# Designing a minibinder against ribonuclease VapC

The target is ribonuclease VapC from Archaea.

Target sequence: MKLFIDTNLFVYLLTKTPEDEKKIVTFYAELIENHDLYTSPLVLDETIHVAKKKYGVHYELSIEFIDEKVLPYVEVLPLTVFDYLTARLIITKYNLRPSDALHVAVIENNGLQAIVSEDEDFDVLPLKRVWLGD

Starting binder sequence: NLTAKEKVLSTFATSQMKSALIAEGAADKELREELIEAAEEVLSEIEAEGDGSVQAEIRKANLRKLIRELKAL

Modelled complex:
Amino acid sequence: MKLFIDTNLFVYLLTKTPEDEKKIVTFYAELIENHDLYTSPLVLDETIHVAKKKYGVHYELSIEFIDEKVLPYVEVLPLTVFDYLTARLIITKYNLRPSDALHVAVIENNGLQAIVSEDEDFDVLPLKRVWLGD
Amino acid sequence: NLTAKEKVLSTFATSQMKSALIAEGAADKELREELIEAAEEVLSEIEAEGDGSVQAEIRKANLRKLIRELKAL
């Protein structure tokens, strides 16, 4: 499938303990092996911001993670005005947070098939959500 | 210029490098077979190291996908 990766997977990979790390790494490796993976610059921005604000991770470490463990395996799709035009319809129809609506807009505008996310807020949509079963 | 092994290793830089390599293998059967052999060799080398690191695990997954896609051509 063509999968959009949400911020929480990357934050988990950045911040997980050794015990949880194996489980998350196995999940990410299975996605890389079996699917076509996409994300957006908004997710990269959110990853850096959340890692700093919630977990005290310095920007340089988040950048190294993105450059070495994301960019080789995940295609970063451009975020355009057309994504905003789609997202404003999603915001009003489903009452999603604007950032989540932009993720869905990128999914719709690029013909992607599911979102990889822990966030059950996406379940109000006719969009498949994939997560490691927590 | 680049050997098949060097081309396989370049796929660890960006996802675009993997896509380009699959397109080359689609156009050239002899190159495709060389790329499959090189990717299997690199995969075996990483498996033999037994590193267990995040980078080793995701590189192995990337190689398994590359091999599968080249064989499906």

None of these binders has been made or tested, so all structures and effects on binding are computed predictions.

## Trial 1

Q: What do Ser15Pro and Asn62His do to the starting binder?

A: Together they are predicted to strengthen binding, and both are kept. Ser15 makes backbone hydrogen bonds with the target's Leu71 and Pro72. Proline, which has no backbone NH to donate, instead rests against target Pro72, Tyr73 and Val74. His62 touches Tyr73 as the asparagine does, and the binder's Phe12 now joins it there. Better nonpolar coverage of this target loop may explain the gain, though neither mutation is tried alone.

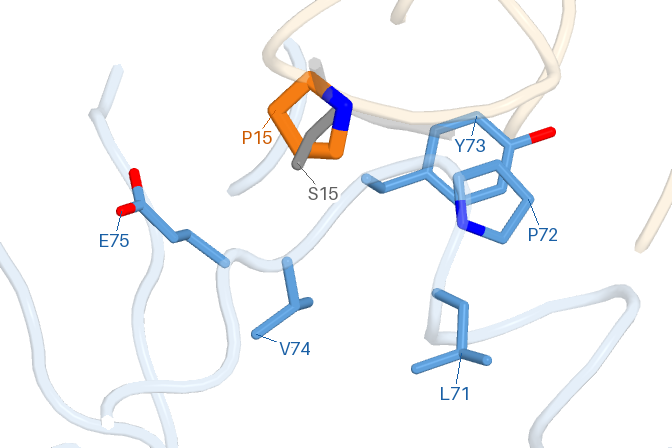
Ser15Pro beside target Leu71 to Glu75, with the old side chain gray, the new one orange and target residues blue. In every panel, a dashed line is a polar contact in that particular model; the description keeps to bonds found in a majority of the models.

## Trial 2

Q: How does the best design so far respond to Glu57Met?

A: Predicted binding stays about the same, so Glu57 remains. The glutamate lies against the target's Val25, and methionine reaches Thr26 as well, but this wider contact brings no evident benefit.

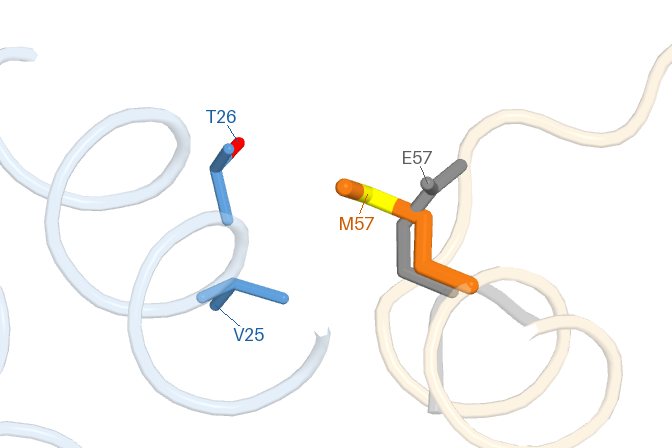
Glu57Met with target Val25 and Thr26.

## Trial 3

Q: What happens with Ala13Leu and Lys65Gln?

A: The pair is predicted to weaken binding and is dropped. Either side chain at binder position 13 only grazes target Leu71 and Pro72. Gln65 preserves the lysine's contact with target Glu33 and its hydrogen bond to the His35 backbone, but being neutral, it loses the salt bridge to Asp36. The binder's Arg64 also loses its bridge to Glu33. Reduced charge pairing with this acidic patch is a plausible cause.

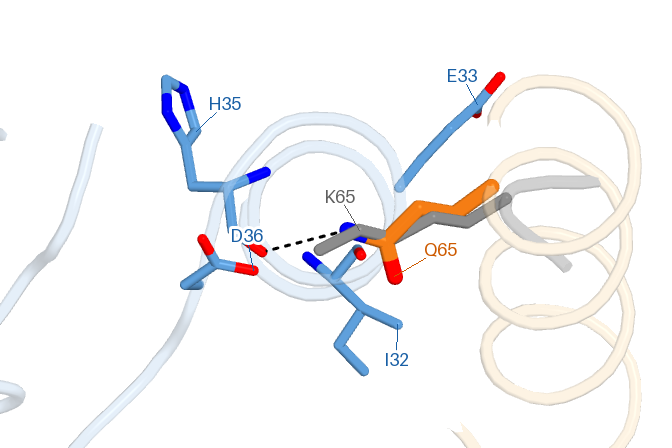
Lys65Gln with target Ile32, Glu33, His35 and Asp36.

## Trial 4

Q: What is the effect of Ala61His?

A: It is predicted to weaken binding greatly, and the alanine stays. Ala61 sits on the binder's fourth helix, its methyl group against Ala29, Ile32 and Glu33 of a target helix. With histidine, the binder cannot be placed reliably, which suggests that the helices lie too close to admit a ring.

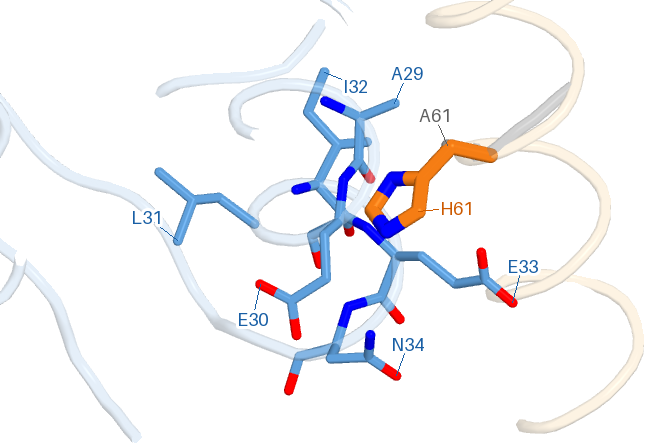
Ala61His laid onto the earlier design's pose, with target Ala29 to Asn34.

## Trial 5

Q: How do Phe12Arg and Ile58Met fare together?

A: They are predicted to weaken binding, so neither is adopted. Arg12 hydrogen-bonds to the target's Tyr73, replacing the phenylalanine's packing against that ring. Met58 meets the same target residues as isoleucine: Tyr28, Ile32, Lys69 and Tyr73. The cost could come from the lost aromatic contact, from methionine's greater flexibility, or from both.

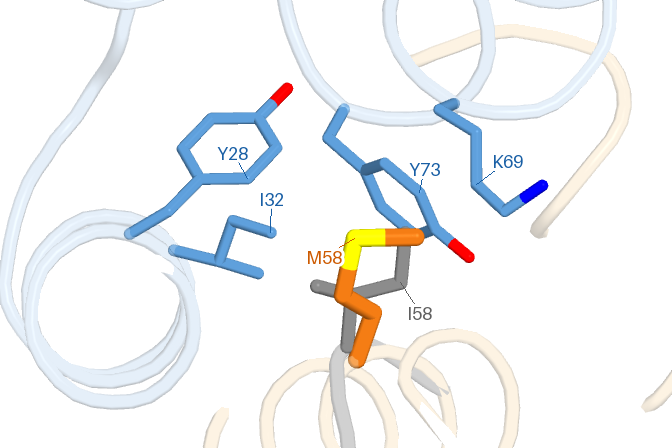
Ile58Met among target Tyr28, Ile32, Lys69 and Tyr73.

## Trial 6

Q: What follows from Glu57Val and Lys65Glu?

A: This combination is predicted to weaken binding sharply and is set aside. In the best design so far, Glu57 touches target Val25, while Lys65 lies against Glu33 and pairs with Asp36. The variant's placement is too uncertain to read new contacts, but a glutamate facing those acidic residues would probably be repelled.

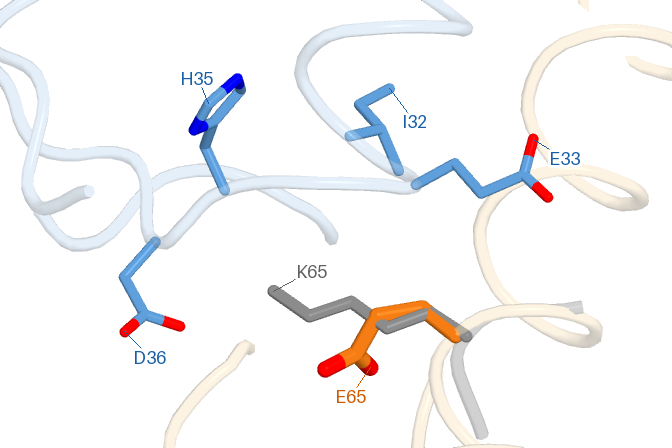
Lys65Glu with target Ile32, Glu33, His35 and Asp36.

## Trial 7

Q: What about Ala61Val with Lys65Ala?

A: Binding is predicted to weaken greatly, and both are discarded. No dependable bound arrangement emerges, so any explanation rests on the old contacts. Valine may crowd target Ala29, Ile32 and Glu33, while alanine at binder position 65 has neither the reach nor the charge to pair with target Asp36.

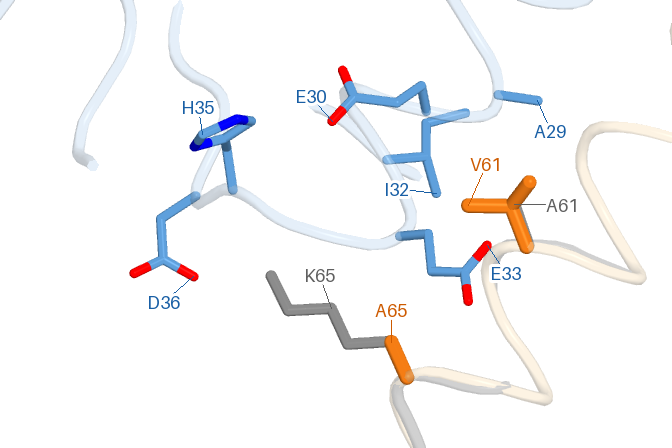
Ala61Val and Lys65Ala laid onto the earlier design's pose, near target Ala29, Ile32, Glu33 and Asp36.

## Trial 8

Q: How do Glu57Ala and Lys65Asp affect the binder?

A: They are predicted to weaken binding by a wide margin and are not kept. The modelled complex is unreliable. Alanine offers less surface to target Val25, and aspartate puts a negative charge where lysine pairs with target Asp36. The parallel with trial 6 points to repulsion, although binder position 57 changes in both trials too.

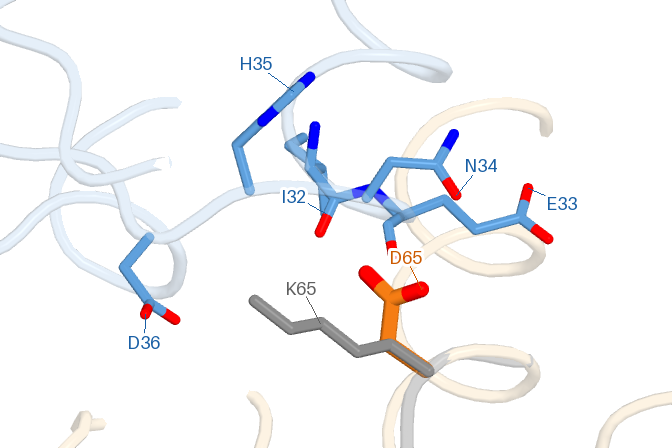
Lys65Asp laid onto the earlier design's pose, with target Ile32 to Asp36.

## Trial 9

Q: What does Gln55Val do?

A: It leaves predicted binding essentially unchanged, and Gln55 is retained. The glutamine only brushes target Glu68 and Lys69, whereas valine settles against them. Meanwhile, the salt bridge from binder Arg64 to target Glu33 disappears. These changes may cancel, or each may matter little.

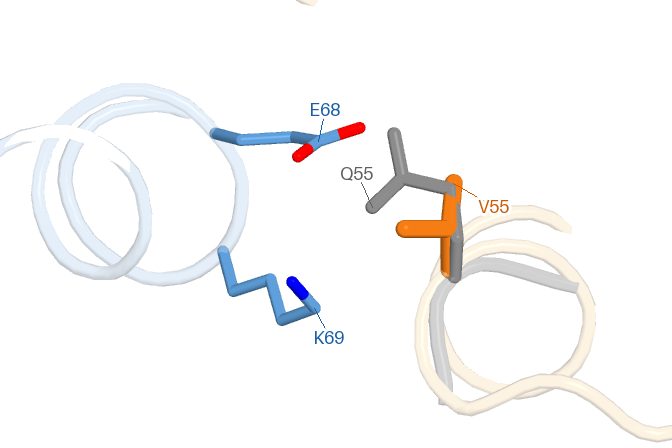
Gln55Val with target Glu68 and Lys69.

## Trial 10

Q: What comes of combining Ile58Val and Ala61Val?

A: The mutations are predicted to weaken binding severely, so neither goes forward. Their contacts are unknown because the binder finds no convincing position. Shortening Ile58 could loosen its fit among target Tyr28, Ile32, Lys69 and Tyr73, while enlarging Ala61 could push the helices apart. Crowding at position 61 would also fit trials 4 and 7.

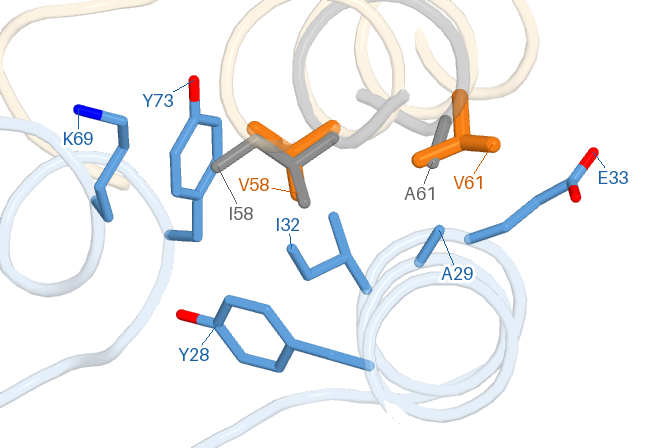
Ile58Val and Ala61Val with target Tyr28, Ala29, Ile32, Glu33, Lys69 and Tyr73.

## Trial 11

Q: How does the binder respond to Val54Met?

A: This mutation is predicted to strengthen binding greatly, and it joins the best design so far. Val54 contacts the target's Val25 and Lys69. Methionine keeps both and extends to target Leu13. Its longer, unbranched side chain probably buries hydrophobic surface that valine cannot reach.

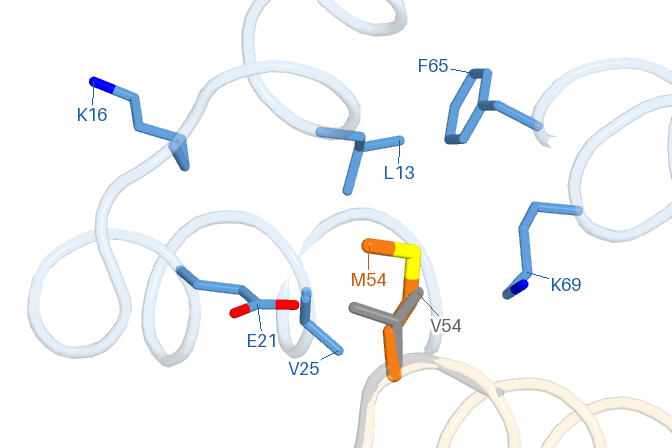
Val54Met with target Leu13, Lys16, Glu21, Val25, Phe65 and Lys69.

## Trial 12

Q: What happens with Ala13Lys and Ile58Leu?

A: Binding is predicted to strengthen, and both are carried forward. Lys13, like the alanine, only skims target Leu71 and Pro72. Leu58 has the same target neighbors that isoleucine has by this stage: Tyr28, Ala29, Ile32, Lys69 and Tyr73. The contacts therefore do not explain the gain. Leucine's different branching may fit better, but its share cannot be separated from the lysine's.

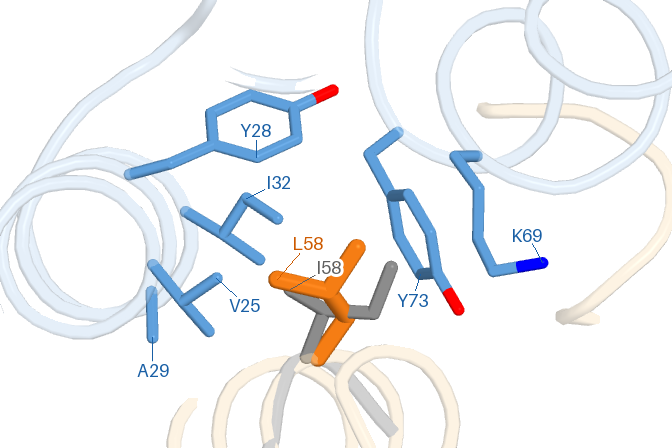
Ile58Leu among target Val25, Tyr28, Ala29, Ile32, Lys69 and Tyr73.

## Trial 13

Q: What is the effect of Ser19Asn and Ala27Arg?

A: No real change in binding is predicted, and the pair is left out. Both positions lie on the binder's second helix, and neither makes lasting contact with the target before or after mutation.

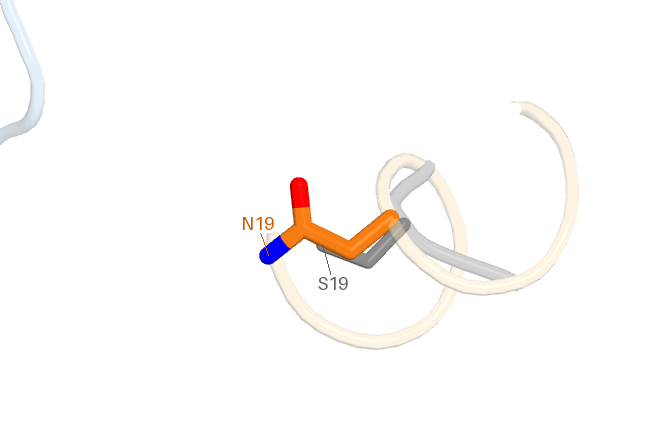
Ser19Asn, with no target residue near enough to be drawn.

## Trial 14

Q: How do Glu57Lys and His62Tyr fare?

A: They are predicted to weaken binding, so Glu57 and His62 stay. Lys57 still touches target Val25 and Tyr62 still touches target Tyr73, but the binder's Pro15 loses its own contact with Tyr73. The larger ring may disturb the packing there, though the charge reversal at position 57 could also contribute.

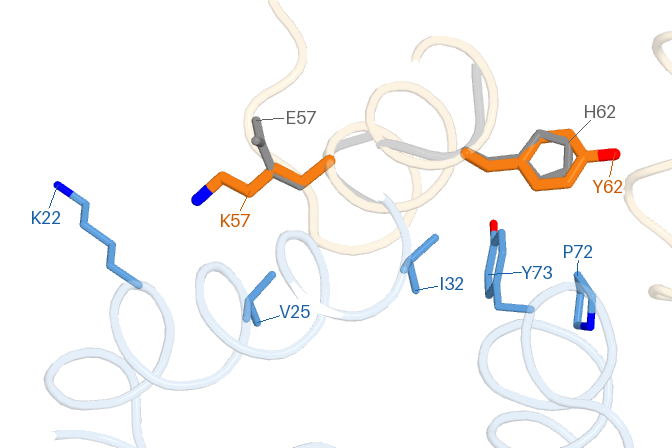
His62Tyr and Glu57Lys with target Lys22, Val25, Ile32, Pro72 and Tyr73.

## Trial 15

Q: What does Arg68Lys do?

A: Predicted binding holds about level, and the arginine remains. Lysine keeps the salt bridge to target Glu33 but gives up the hydrogen bond to that residue's backbone. That bond appears dispensable when the positive charge is preserved.

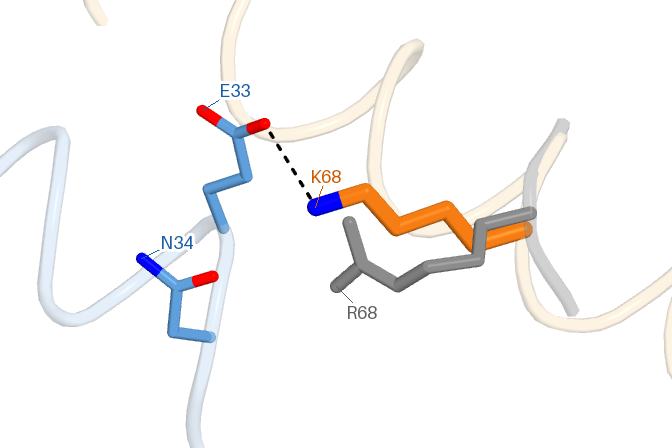
Arg68Lys with target Glu33 and Asn34.

## Trial 16

Q: What follows from Leu58Val?

A: It is predicted to weaken binding, and Leu58 is retained. Valine still meets target Tyr28, Ile32 and Tyr73 but no longer reaches Ala29 or Lys69. A new contact between binder Met54 and target Phe65 does not make up the difference. The shorter side chain probably leaves this largely hydrophobic site underfilled.

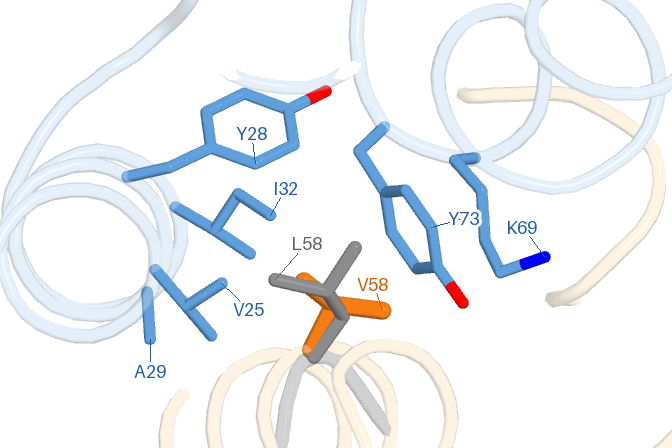
Leu58Val among target Val25, Tyr28, Ala29, Ile32, Lys69 and Tyr73.

## Trial 17

Q: What comes of Phe12Gln with Pro15Leu?

A: Together they are predicted to weaken binding greatly, and both are dropped. Phe12 rests on target Tyr73, whereas Gln12 has no stable partner on the target. Pro15 lies along target Pro72 to Glu75, whereas Leu15 only grazes Leu71 and Pro72. Binder Thr11 picks up a contact with Pro72, but Met54 loses target Leu13. This suggests that loosening the hold on the loop also shifts the binder elsewhere.

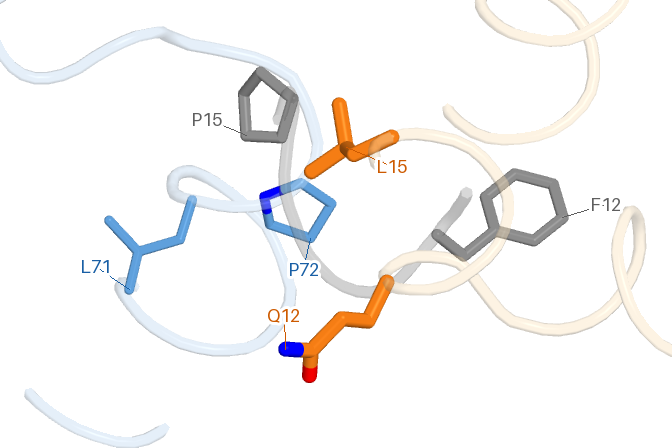
Pro15Leu and Phe12Gln, with the old binder laid onto the new pose, beside target Leu71 and Pro72.

## The final design

The best design overall comes from trial 12 and carries Ala13Lys, Ser15Pro, Val54Met, Ile58Leu and Asn62His. It is predicted to bind far more strongly than the starting binder, and its interface is modelled with confidence.

Final binder sequence: NLTAKEKVLSTFKTPQMKSALIAEGAADKELREELIEAAEEVLSEIEAEGDGSMQAELRKAHLRKLIRELKAL

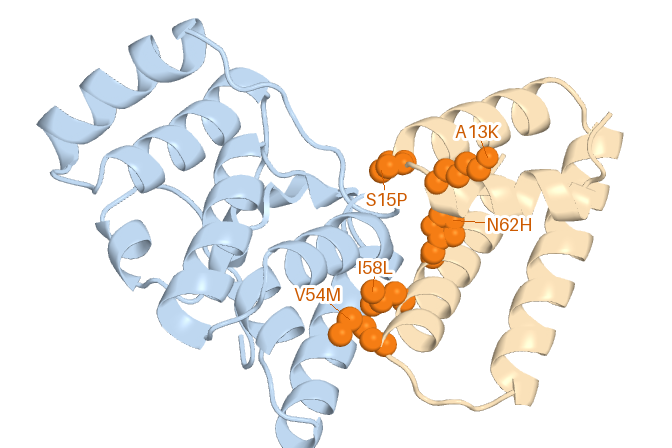
The whole final complex, with the target pale blue, the binder pale orange and side chains that differ from the start as orange spheres.

## What this target wants from a binder

The predictions favor a binder whose fourth helix fills the target's hydrophobic surface with side chains of well-matched size. Methionine at binder position 54, reaching target Leu13, gives the clearest gain from a single mutation. Position 58 suits leucine, set among target Tyr28, Ile32 and Tyr73, better than the shorter valine. Position 61 is best left as alanine, since every variant with something larger there is predicted to bind far more weakly.

At the target loop around Tyr73, the predictions favor the binder's Phe12, Pro15 and His62, although these rings are assessed only in paired mutations. Facing target Glu33 and Asp36, they favor positive charge: lysine at binder position 65, and arginine or lysine at 68. Methionine at 57, valine at 55 and the mutations at 19 and 27 make little predicted difference.

The changes to avoid in the binder, on these predictions, are bulk at 61, a shorter side chain at 58, losing Phe12 and Pro15 together, and removing or especially reversing the positive charge at 65.